Residue replacements in a minibinder designed against ribonuclease H

The target was ribonuclease H from the Patescibacteria group.

Target sequence: MPLYLGGDDSVQKSILLHYDVEIWTDGACINNGTPRARAAWAFVSGDTEMAGLVEGKQTNNVAEGLAIYHALVWAGEQGHKKIKLSTDSQISLFNLQKDPHKVKVNADIFHNIAAVIKKYGLVVQYIKVLGHSGDIGNDRVDKLANSTARG

Starting binder sequence: QRVFIVVDEENVDPKDIESFASGIELSPEEFEKFLSGMSPEERADYDELRRAVDAYKSGRSSVDELRRVYAQFWENFNRRAAAR

Folding the sequences together gives this model.
Amino acid sequence: MPLYLGGDDSVQKSILLHYDVEIWTDGACINNGTPRARAAWAFVSGDTEMAGLVEGKQTNNVAEGLAIYHALVWAGEQGHKKIKLSTDSQISLFNLQKDPHKVKVNADIFHNIAAVIKKYGLVVQYIKVLGHSGDIGNDRVDKLANSTARG
Amino acid sequence: QRVFIVVDEENVDPKDIESFASGIELSPEEFEKFLSGMSPEERADYDELRRAVDAYKSGRSSVDELRRVYAQFWENFNRRAAAR
């Protein structure tokens, strides 16, 4: 039975106690904001490391959103339900909690994320990680995204 | 389903807060779209965060006050999302 921790002042802290899987996501974009931009998405979870090049618009924010999308597809395919997902992308975090119809930047990505969550019945706890703060999972995924973007 | 954002108020880097408040990661066109997608309540909280960043950068307020406003932003955001 999924654990539901809503309804009190400590809900955010309490939810971190029970999850099936922990995932770190990151995007990278070399030459961001220029015609030569090249972006990649990545996620890591335990021994799993996945990454790919962004197709279409080459921006860091697209990469960050796609990393979350791919991570949640993978988690659903693995049969996980309760997911702790760490990212340093504040723009993505903001968009993740909005009604998808209210998202104006990269709306298709966040619509697809919402659909994946519904399809697999996922419960996702999002964690804002500190960039370059020594969080081992975030350091791993950051290196993977950057190496993938550089080729 | 439930979407919860957890931030580390005590240790968040002021530069992360500044980056979010300035929209530096978005093109000017994307930033205008980002703002246009905000409800009045979201925009009020976001504008308060931007003012807190300005006060911090000018030396008129502490990093602790900036972190408090940042945490309040996400707390309010989570509360509204849970009420949906």
């Amino acid at each position: 039975m999924p654990l539901y921790l809503g309804g009190d002042d400590s809900v955010q802290k309490s939810i971190l106690l029970h999850y099936d899987v922990e995932i770190w996501t990151d995007g990278a974009c070399i030459n961001n904001g220029t015609p030569r931009a090249r972006a990649a998405w990545a996620f890591v979870s335990g021994d799993t490391e996945m990454a790919g090049l962004v197709e279409g618009k080459q921006t860091n924010n697209v990469a960050e959103g796609l990393a979350i999308y791919h991570a949640l597809v993978w988690a659903g395919e693995q049969g996980h339900k309760k997911i702790k997902l760490s990212t340093d992308s504040q723009i993505s975090l903001f968009n993740l909690q909005k009604d998808p119809h209210k998202v104006k930047v990269n709306a298709d990505i966040f619509h697809n994320i919402a659909a994946v969550i519904k399809k697999y019945g996922l419960v996702v706890q999002y964690i804002k990680v500190l960039g370059h703060s020594g969080d081992i999972g975030n350091d791993r995924v950051d290196k993977l995204a950057n190496s993938t973007a550089r080729g | 389903q439930r979407v919860f954002i957890v931030v580390d108020e005590e240790n968040v880097d002021p530069k992360d807060i500044e980056s979010f408040a300035s929209g530096i990661e978005l093109s000017p066109e994307e930033f205008e779209k980002f703002l246009s997608g905000m409800s009045p309540e979201e925009r009020a909280d976001y504008d308060e965060l931007r003012r807190a960043v300005d006060a911090y950068k000018s030396g008129r307020s502490s990093v602790d006050e900036l972190r408090r406003v940042y945490a309040q932003f996400w707390e309010n955001f989570n509360r509204r999302a849970a009420a949906r």

All structures and outcomes described here were computational predictions, and none was tested by experiment.

1. The first mutant carried p.Ser36Asp in helix 2 of the binder, where serine grazed target Lys104. Predicted affinity stayed about the same, and the starting design remained the incumbent, the best design so far. Aspartate also only brushed the lysine, probably too lightly for their opposite charges to matter.

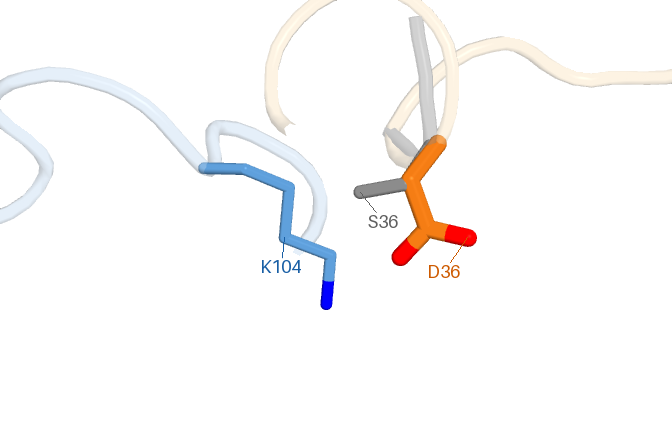
The p.Ser36Asp replacement beside target Lys104, with the old side chain in gray, the new one in orange and the target in blue. Dashes in these pictures mark polar contacts in a single prediction; the text counts only contacts that most of the models share.

2. In p.Lys33Arg + p.Asn78Leu + p.Arg84Ile, the binder's Lys33 (helix 2) had skimmed target Lys104 and Val105, while Asn78 (helix 4) had hydrogen-bonded to target Gln97 and the terminal Arg84 to its backbone. In modelled binding, the mutant underperformed the incumbent. Arg33 lay near the like-charged target Lys57, Leu78 rested against target Leu5 and Gln97, and Ile84 found no lasting partner. Repulsion and lost hydrogen bonds were both plausible causes, but could not be separated.

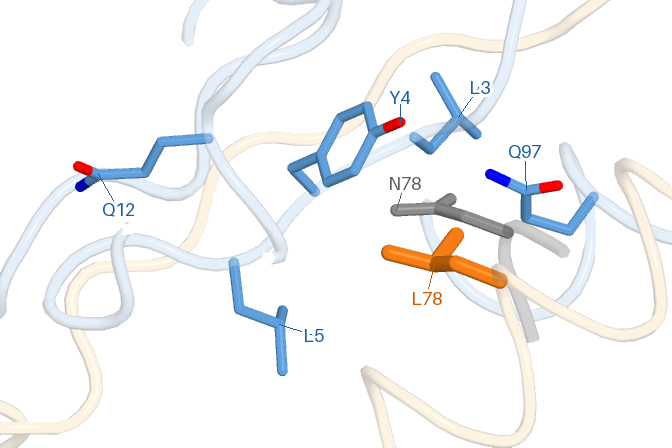
The p.Asn78Leu replacement, with target Leu5, Gln12 and Gln97.

3. The replacement p.Val12Ile enlarged a binder loop residue in marginal contact with target Leu130. It was expected to leave affinity essentially intact. Isoleucine only grazed target Lys128 and Leu130, so its extra methyl group probably buried little surface.

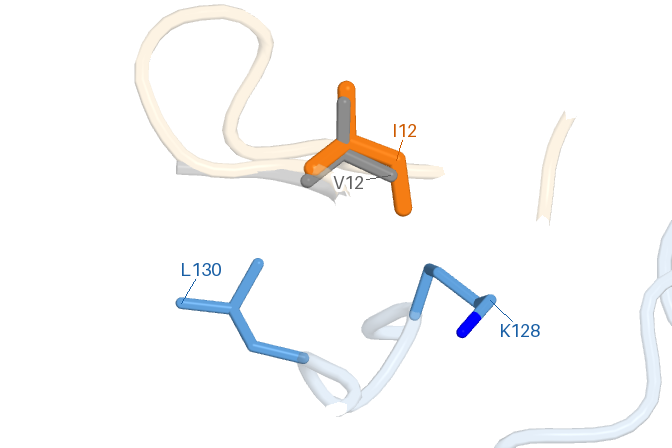
The p.Val12Ile replacement, with target Lys128 and Leu130.

4. The mutant p.Phe20Thr + p.Phe34Ile + p.Phe77Leu changed binder rings in helices 1, 2 and 4, all of which lay against target Phe94. Phe20 also met target Gln90 and Ile91, Phe34 met Ile91, and Phe77 met Gln97. Binding was predicted to fall sharply. The binder could no longer be placed reliably on the target. The smaller side chains may have dismantled the hydrophobic enclosure around Phe94, although no single replacement could be blamed.

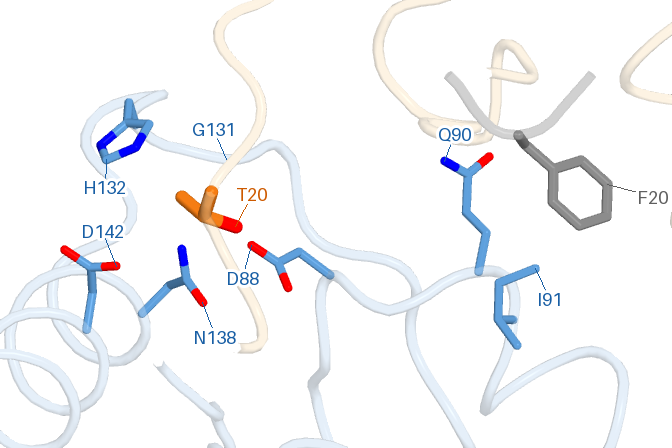
The p.Phe20Thr replacement, with the mutant laid onto the incumbent's pose near target Asp88, Gln90 and Ile91.

5. Next came p.Val6Glu + p.Leu26Tyr + p.Glu30Gln. Val6, in the binder's N-terminal loop, had contacted target Gln12, Gln125 and Ile127 and paired backbones with Tyr126 and Lys128. The binder's loop residue Leu26 had touched target Ile91, and Glu30 (helix 2) had touched target Val105 and formed a salt bridge with Lys57. Predicted affinity went down. Glu6 held no stable contact, Tyr26 lay against Ile91 and Val105, and Gln30 merely brushed Lys57 and Val105. Losing the strand pairing, the salt bridge or both probably accounted for the decline.

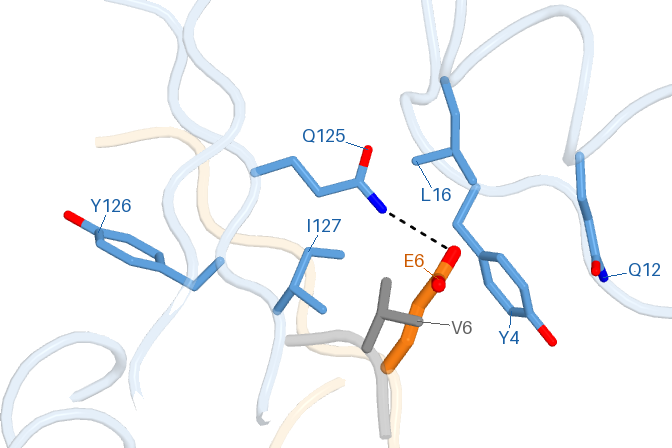
The p.Val6Glu replacement, with target Gln12, Gln125, Tyr126 and Ile127.

6. The replacement p.Arg2Met removed a charge from the binder's N-terminal loop, where arginine lightly touched target Gly6 and Val124. Computed binding paralleled that of the incumbent. Methionine made no persistent contact, suggesting that this position contributed little in that design.

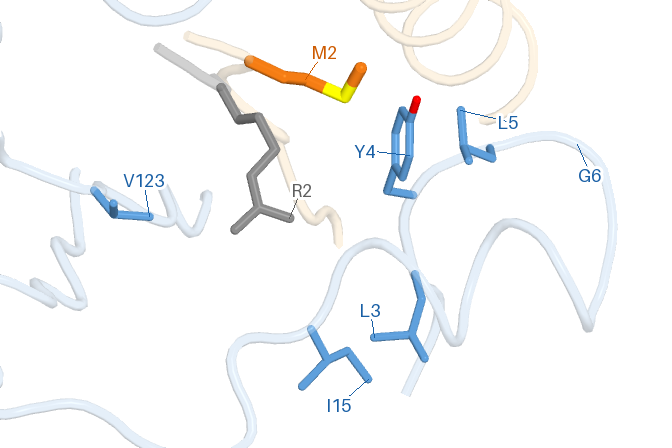
The p.Arg2Met replacement, with target Gly6, Ile15 and Val123.

7. In p.Asp16Glu, the original aspartate in binder helix 1 had formed a backbone hydrogen bond to target Gln90 and a salt bridge with Lys128. The replacement was expected to leave affinity much as it was. Glutamate kept both interactions and, being longer, reached a hydrogen bond with the backbone of target Gly131. Its greater flexibility may have offset that gain.

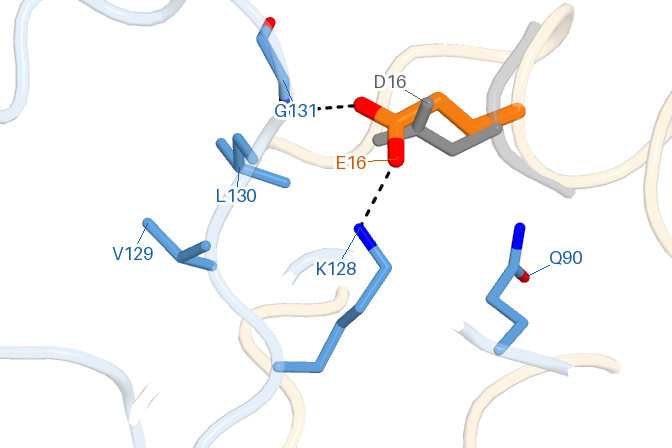
The p.Asp16Glu replacement, with target Gln90, Lys128 and Gly131.

8. The mutant p.Gln1Phe altered the binder's first residue, which had rested against target Ile117. The model expected binding to fall. Phenylalanine settled on no part of the target, although binder Asn11 gained contact with target Leu130. A terminal contact had perhaps been traded for a hydrophobic ring with nowhere to bury itself.

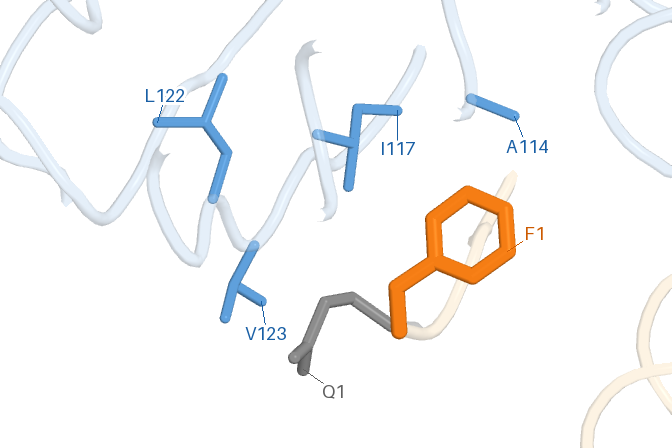
The p.Gln1Phe replacement, with target Ala114, Ile117, Leu122 and Val123.

9. The replacement p.Leu26Met changed the binder loop residue lying against target Ile91. Predicted affinity was about the same. Methionine preserved that contact, while binder Glu25 lost its backbone hydrogen bond to target Asn61 and binder Phe4 gained packing against target Gln125. A similarly sized nonpolar side chain apparently served about equally well.

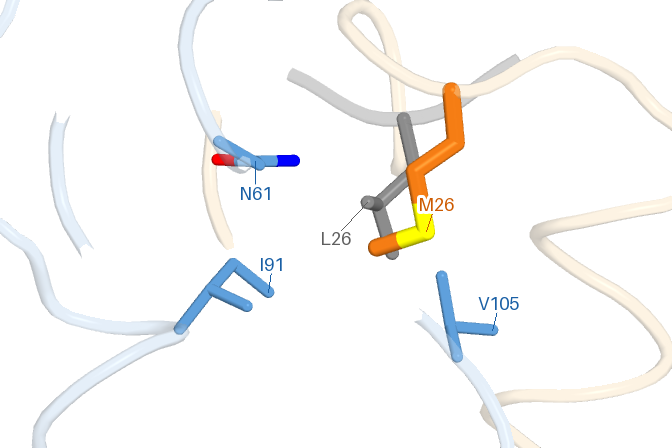
The p.Leu26Met replacement, with target Asn61, Ile91 and Val105.

10. In p.Phe4Pro, the phenylalanine of the binder's N-terminal loop had touched target Ile15, and its backbone had hydrogen-bonded to target Gln125 and to the backbone of Tyr126. In predicted binding, the mutant outperformed the incumbent and took its place. Proline lay against target Val11 and Ser14, keeping the Gln125 bond but not the one to Tyr126. Binder Val3 moved its packing to Gln125 and gained a backbone hydrogen bond to target Gln97. Because proline restricts backbone rotation, it may have held the loop in a shape suited to this surface.

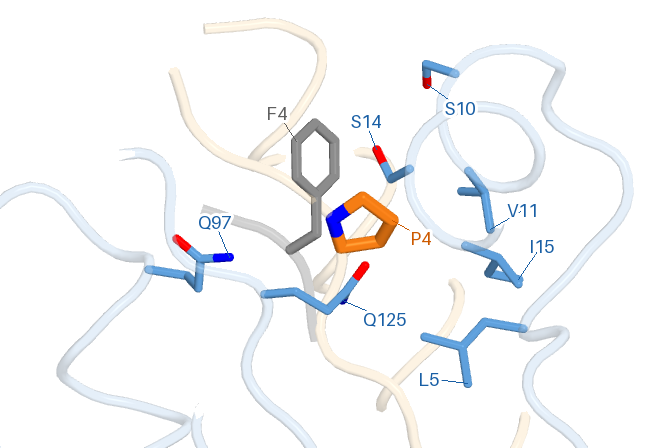
The p.Phe4Pro replacement, with target Val11, Ser14, Ile15 and Gln125.

11. The Pro4 incumbent then received p.Val3Asn + p.Val12Leu + p.Asp16Glu. Binder Val3 had engaged target Gln97 and Gln125, Val12 had grazed Leu130, and Asp16 had bonded to Gln90 and Lys128. Together the replacements were expected to leave affinity roughly unchanged, and they were not retained. Asn3 and Glu16 added hydrogen bonds to the backbones of target Val124 and Gly131, respectively, and Leu12 sat more fully against Leu130. The contacts did not explain the absence of a gain.

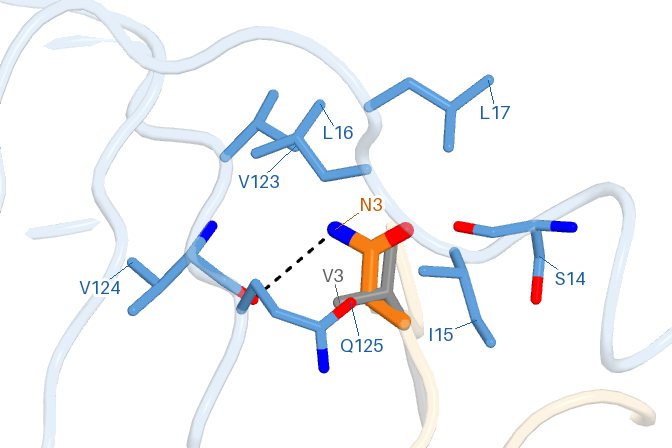
The p.Val3Asn replacement, with target Val123, Val124 and Gln125.

12. The replacement p.Asn11Arg lengthened a binder loop residue that just reached target Leu130. The model expected binding to hold. Arginine made fuller contact with the leucine, but the cost of ordering so flexible a side chain may have cancelled any benefit.

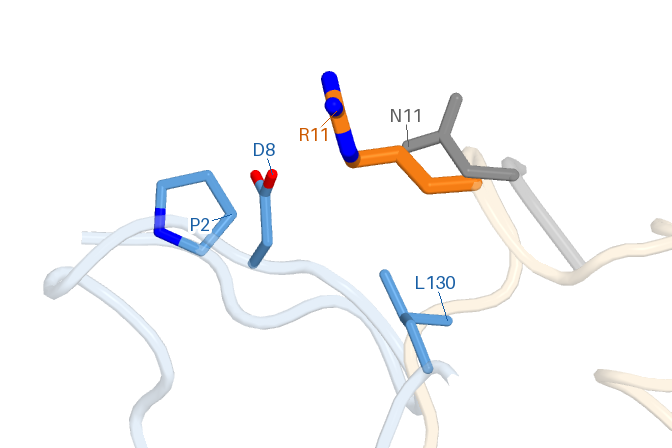
The p.Asn11Arg replacement, with target Pro2, Asp8 and Leu130.

13. The mutant p.Phe20Tyr added a hydroxyl to the ring in binder helix 1 that contacted target Gln90, Ile91 and Phe94. Predicted affinity dropped steeply. Tyrosine still met Gln90 and Ile91 but no longer Phe94. The site probably had little tolerance for a polar group, which is costly to bury without a partner, a reading also compatible with the Thr20-containing mutant.

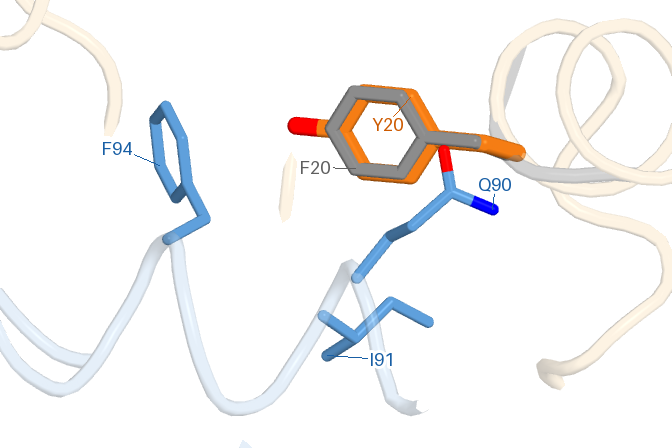
The p.Phe20Tyr replacement, with target Gln90, Ile91 and Phe94.

14. In p.Leu26Tyr + p.Tyr70Gln + p.Glu75Met, the binder's loop residue Leu26 had by this stage lain against target Asn61. In binder helix 4, Tyr70 had both touched and hydrogen-bonded to target Gln90, while Glu75 had skimmed target Leu5 and Gly6. Modelled binding fell far short of the incumbent's. No dependable arrangement of the complex emerged, so new contacts could not be assigned. Loss of the Tyr70 ring was one candidate cause, but Tyr26 had also appeared in the disfavored fifth mutant, and no replacement was isolated.

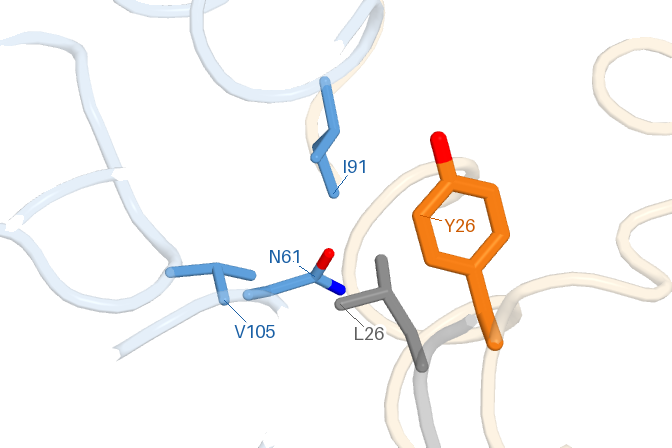
The p.Leu26Tyr replacement, with target Asn61, Ile91 and Val105.

15. The replacement p.Trp74Phe put a smaller ring in binder helix 4, where tryptophan lay across target Leu93 and Phe94. It was expected to lower affinity. The binder shifted, and Phe74 met target Leu5 and Phe94. Binder Arg2 gained a salt bridge with target Asp99, but binder Pro4 lost its bond to target Gln125 and binder Ile5 left target Leu93. The bulk of the indole probably helped to set the binder's orientation.

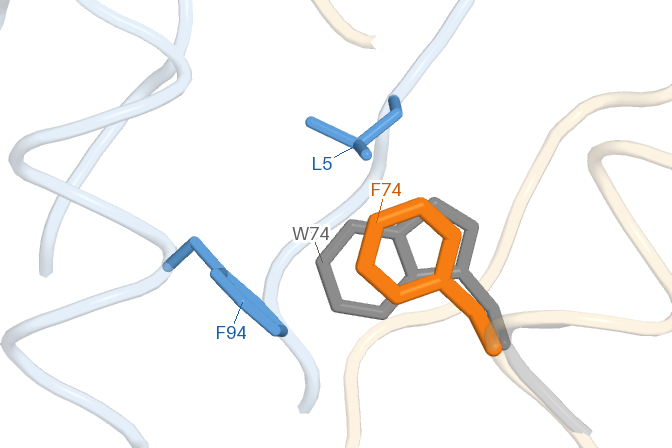
The p.Trp74Phe replacement near target Leu5 and Phe94, with the old binder laid onto the new pose.

16. The next mutant combined p.Val3Asn + p.Asp16Glu + p.Phe77Leu. Binder Val3 had contacted target Gln97 and Gln125, Asp16 had engaged Gln90 and Lys128, and Phe77 had rested on Phe94 and Gln97. The model expected binding to rise, and this mutant became the incumbent. Asn3 and Glu16 again bonded to the backbones of target Val124 and Gly131, while Leu77 kept the ring's partners. Binder Arg2 gained a hydrogen bond to the backbone of target Lys98, and binder Asn78 one to Gln97. Comparison with the eleventh mutant suggested that leucine fitted position 77 better, but the two also differed at position 12, so the credit stayed with the combination.

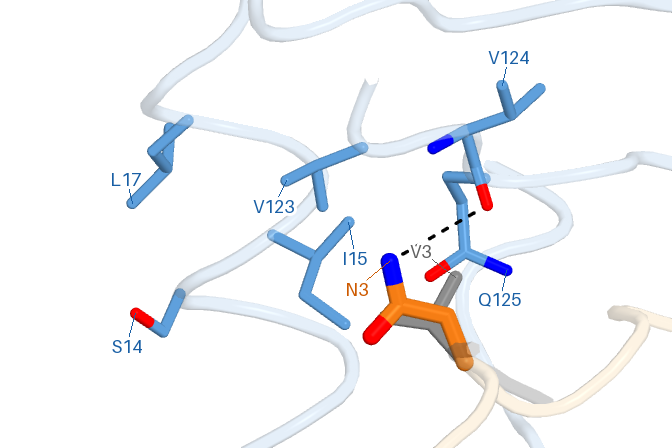
The p.Val3Asn replacement, with target Ile15, Val123, Val124 and Gln125.

17. The mutant p.Asn3Gln + p.Asn11His + p.Val12Leu altered the binder's N-terminal loop. Asn3 had hydrogen-bonded to target Gln97 and Val124, while Asn11 had brushed target Leu130 and Val12 now rested against it. Predicted binding roughly matched that of the incumbent. Gln3 kept the Gln97 bond and exchanged the other for packing along target Val123, Val124 and Gln125, whereas His11 and Leu12 behaved like their predecessors. Binder Arg2 lost its bonds to the target backbone. Added packing seemed to balance lost hydrogen bonding.

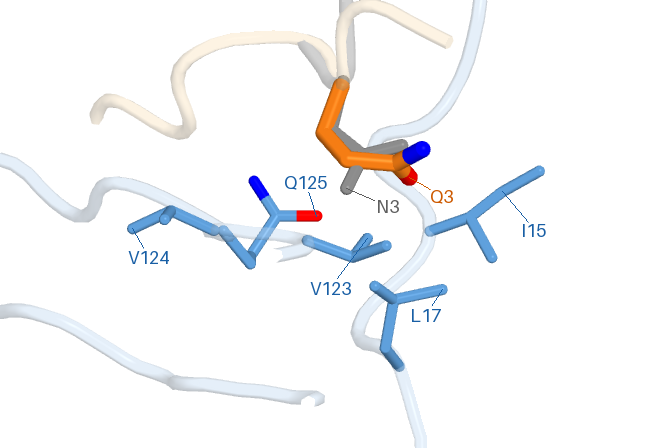
The p.Asn3Gln replacement, with target Val123, Val124 and Gln125.

18. The replacement p.Glu9Lys reversed the charge of a binder loop residue with no consistent target contact. It was expected to leave affinity largely intact. Lysine likewise found no partner, so charge at this position probably mattered little.

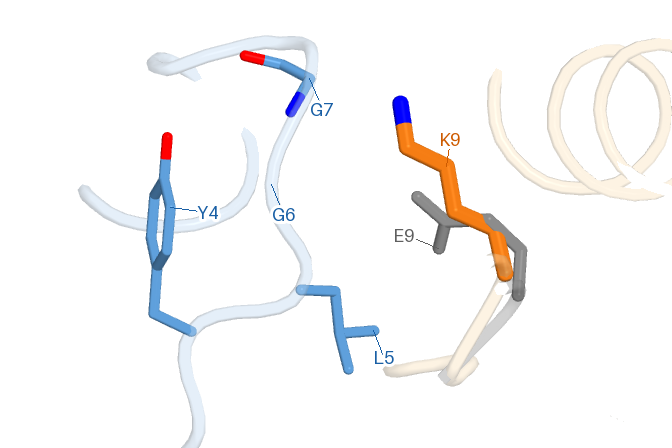
The p.Glu9Lys replacement, with target Tyr4, Leu5, Gly6 and Gly7.

19. In p.Glu25Tyr, the original glutamate lay in a binder loop and hydrogen-bonded through its backbone to target Asn61. Binding was predicted to hold. Tyrosine kept the same bond, presumably because a main-chain interaction depended little on the side chain attached.

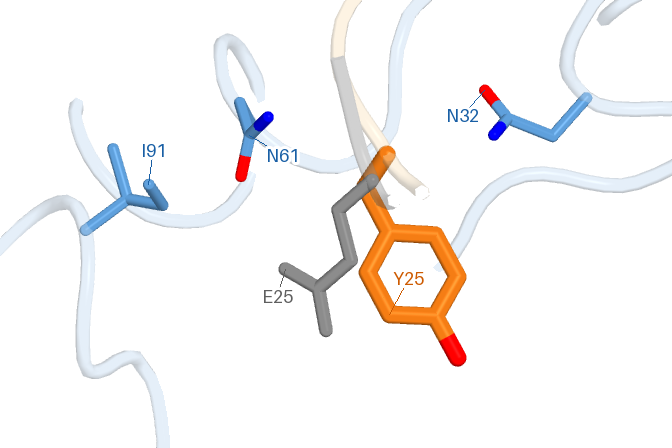
The p.Glu25Tyr replacement, with target Asn32, Asn61 and Ile91.

The best design overall was the sixteenth mutant, which carried p.Val3Asn + p.Phe4Pro + p.Asp16Glu + p.Phe77Leu relative to the start. Its predicted binding was far better than that of the starting design, and its interface was modelled with confidence.

Final binder sequence: QRNPIVVDEENVDPKEIESFASGIELSPEEFEKFLSGMSPEERADYDELRRAVDAYKSGRSSVDELRRVYAQFWENLNRRAAAR

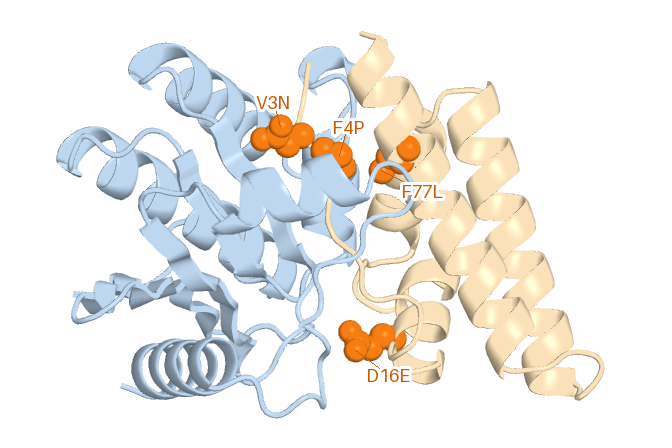
The whole final complex, with the target in pale blue, the binder in pale orange and the side chains that differ from the start as orange spheres.

Taken together, the predictions favored a hydrophobic enclosure around target Phe94 and its helical neighbors Ile91 and Leu93, built from binder Phe20, Phe34, Met38, Phe73, Trp74 and Leu77. Single replacements gave the clearest evidence, supporting phenylalanine over tyrosine at position 20 and tryptophan over phenylalanine at 74, while leucine or methionine suited position 26. Around this center, the favored design kept polar links from binder Glu30 to target Lys57, Tyr70 to Gln90, and Asn78 and Arg84 to Gln97, although none was tested alone.

The predictions also favored an N-terminal binder loop laid along the target strand from Val124 to Lys128, with proline at position 4 and Val6 maintaining the backbone pairing. Either acidic residue at binder position 16 paired with target Lys128, and Asn3 and Glu16 brought a predicted gain only in the mutant that also carried Leu77. Binder positions 9, 11, 12, 25 and 36 tolerated the changes tried without rewarding them. The changes to avoid, on these predictions, were a polar group at binder position 20, a smaller ring at 74, phenylalanine at the N-terminus, and combinations that stripped several rings from around target Phe94 or broke the strand pairing and surrounding polar links.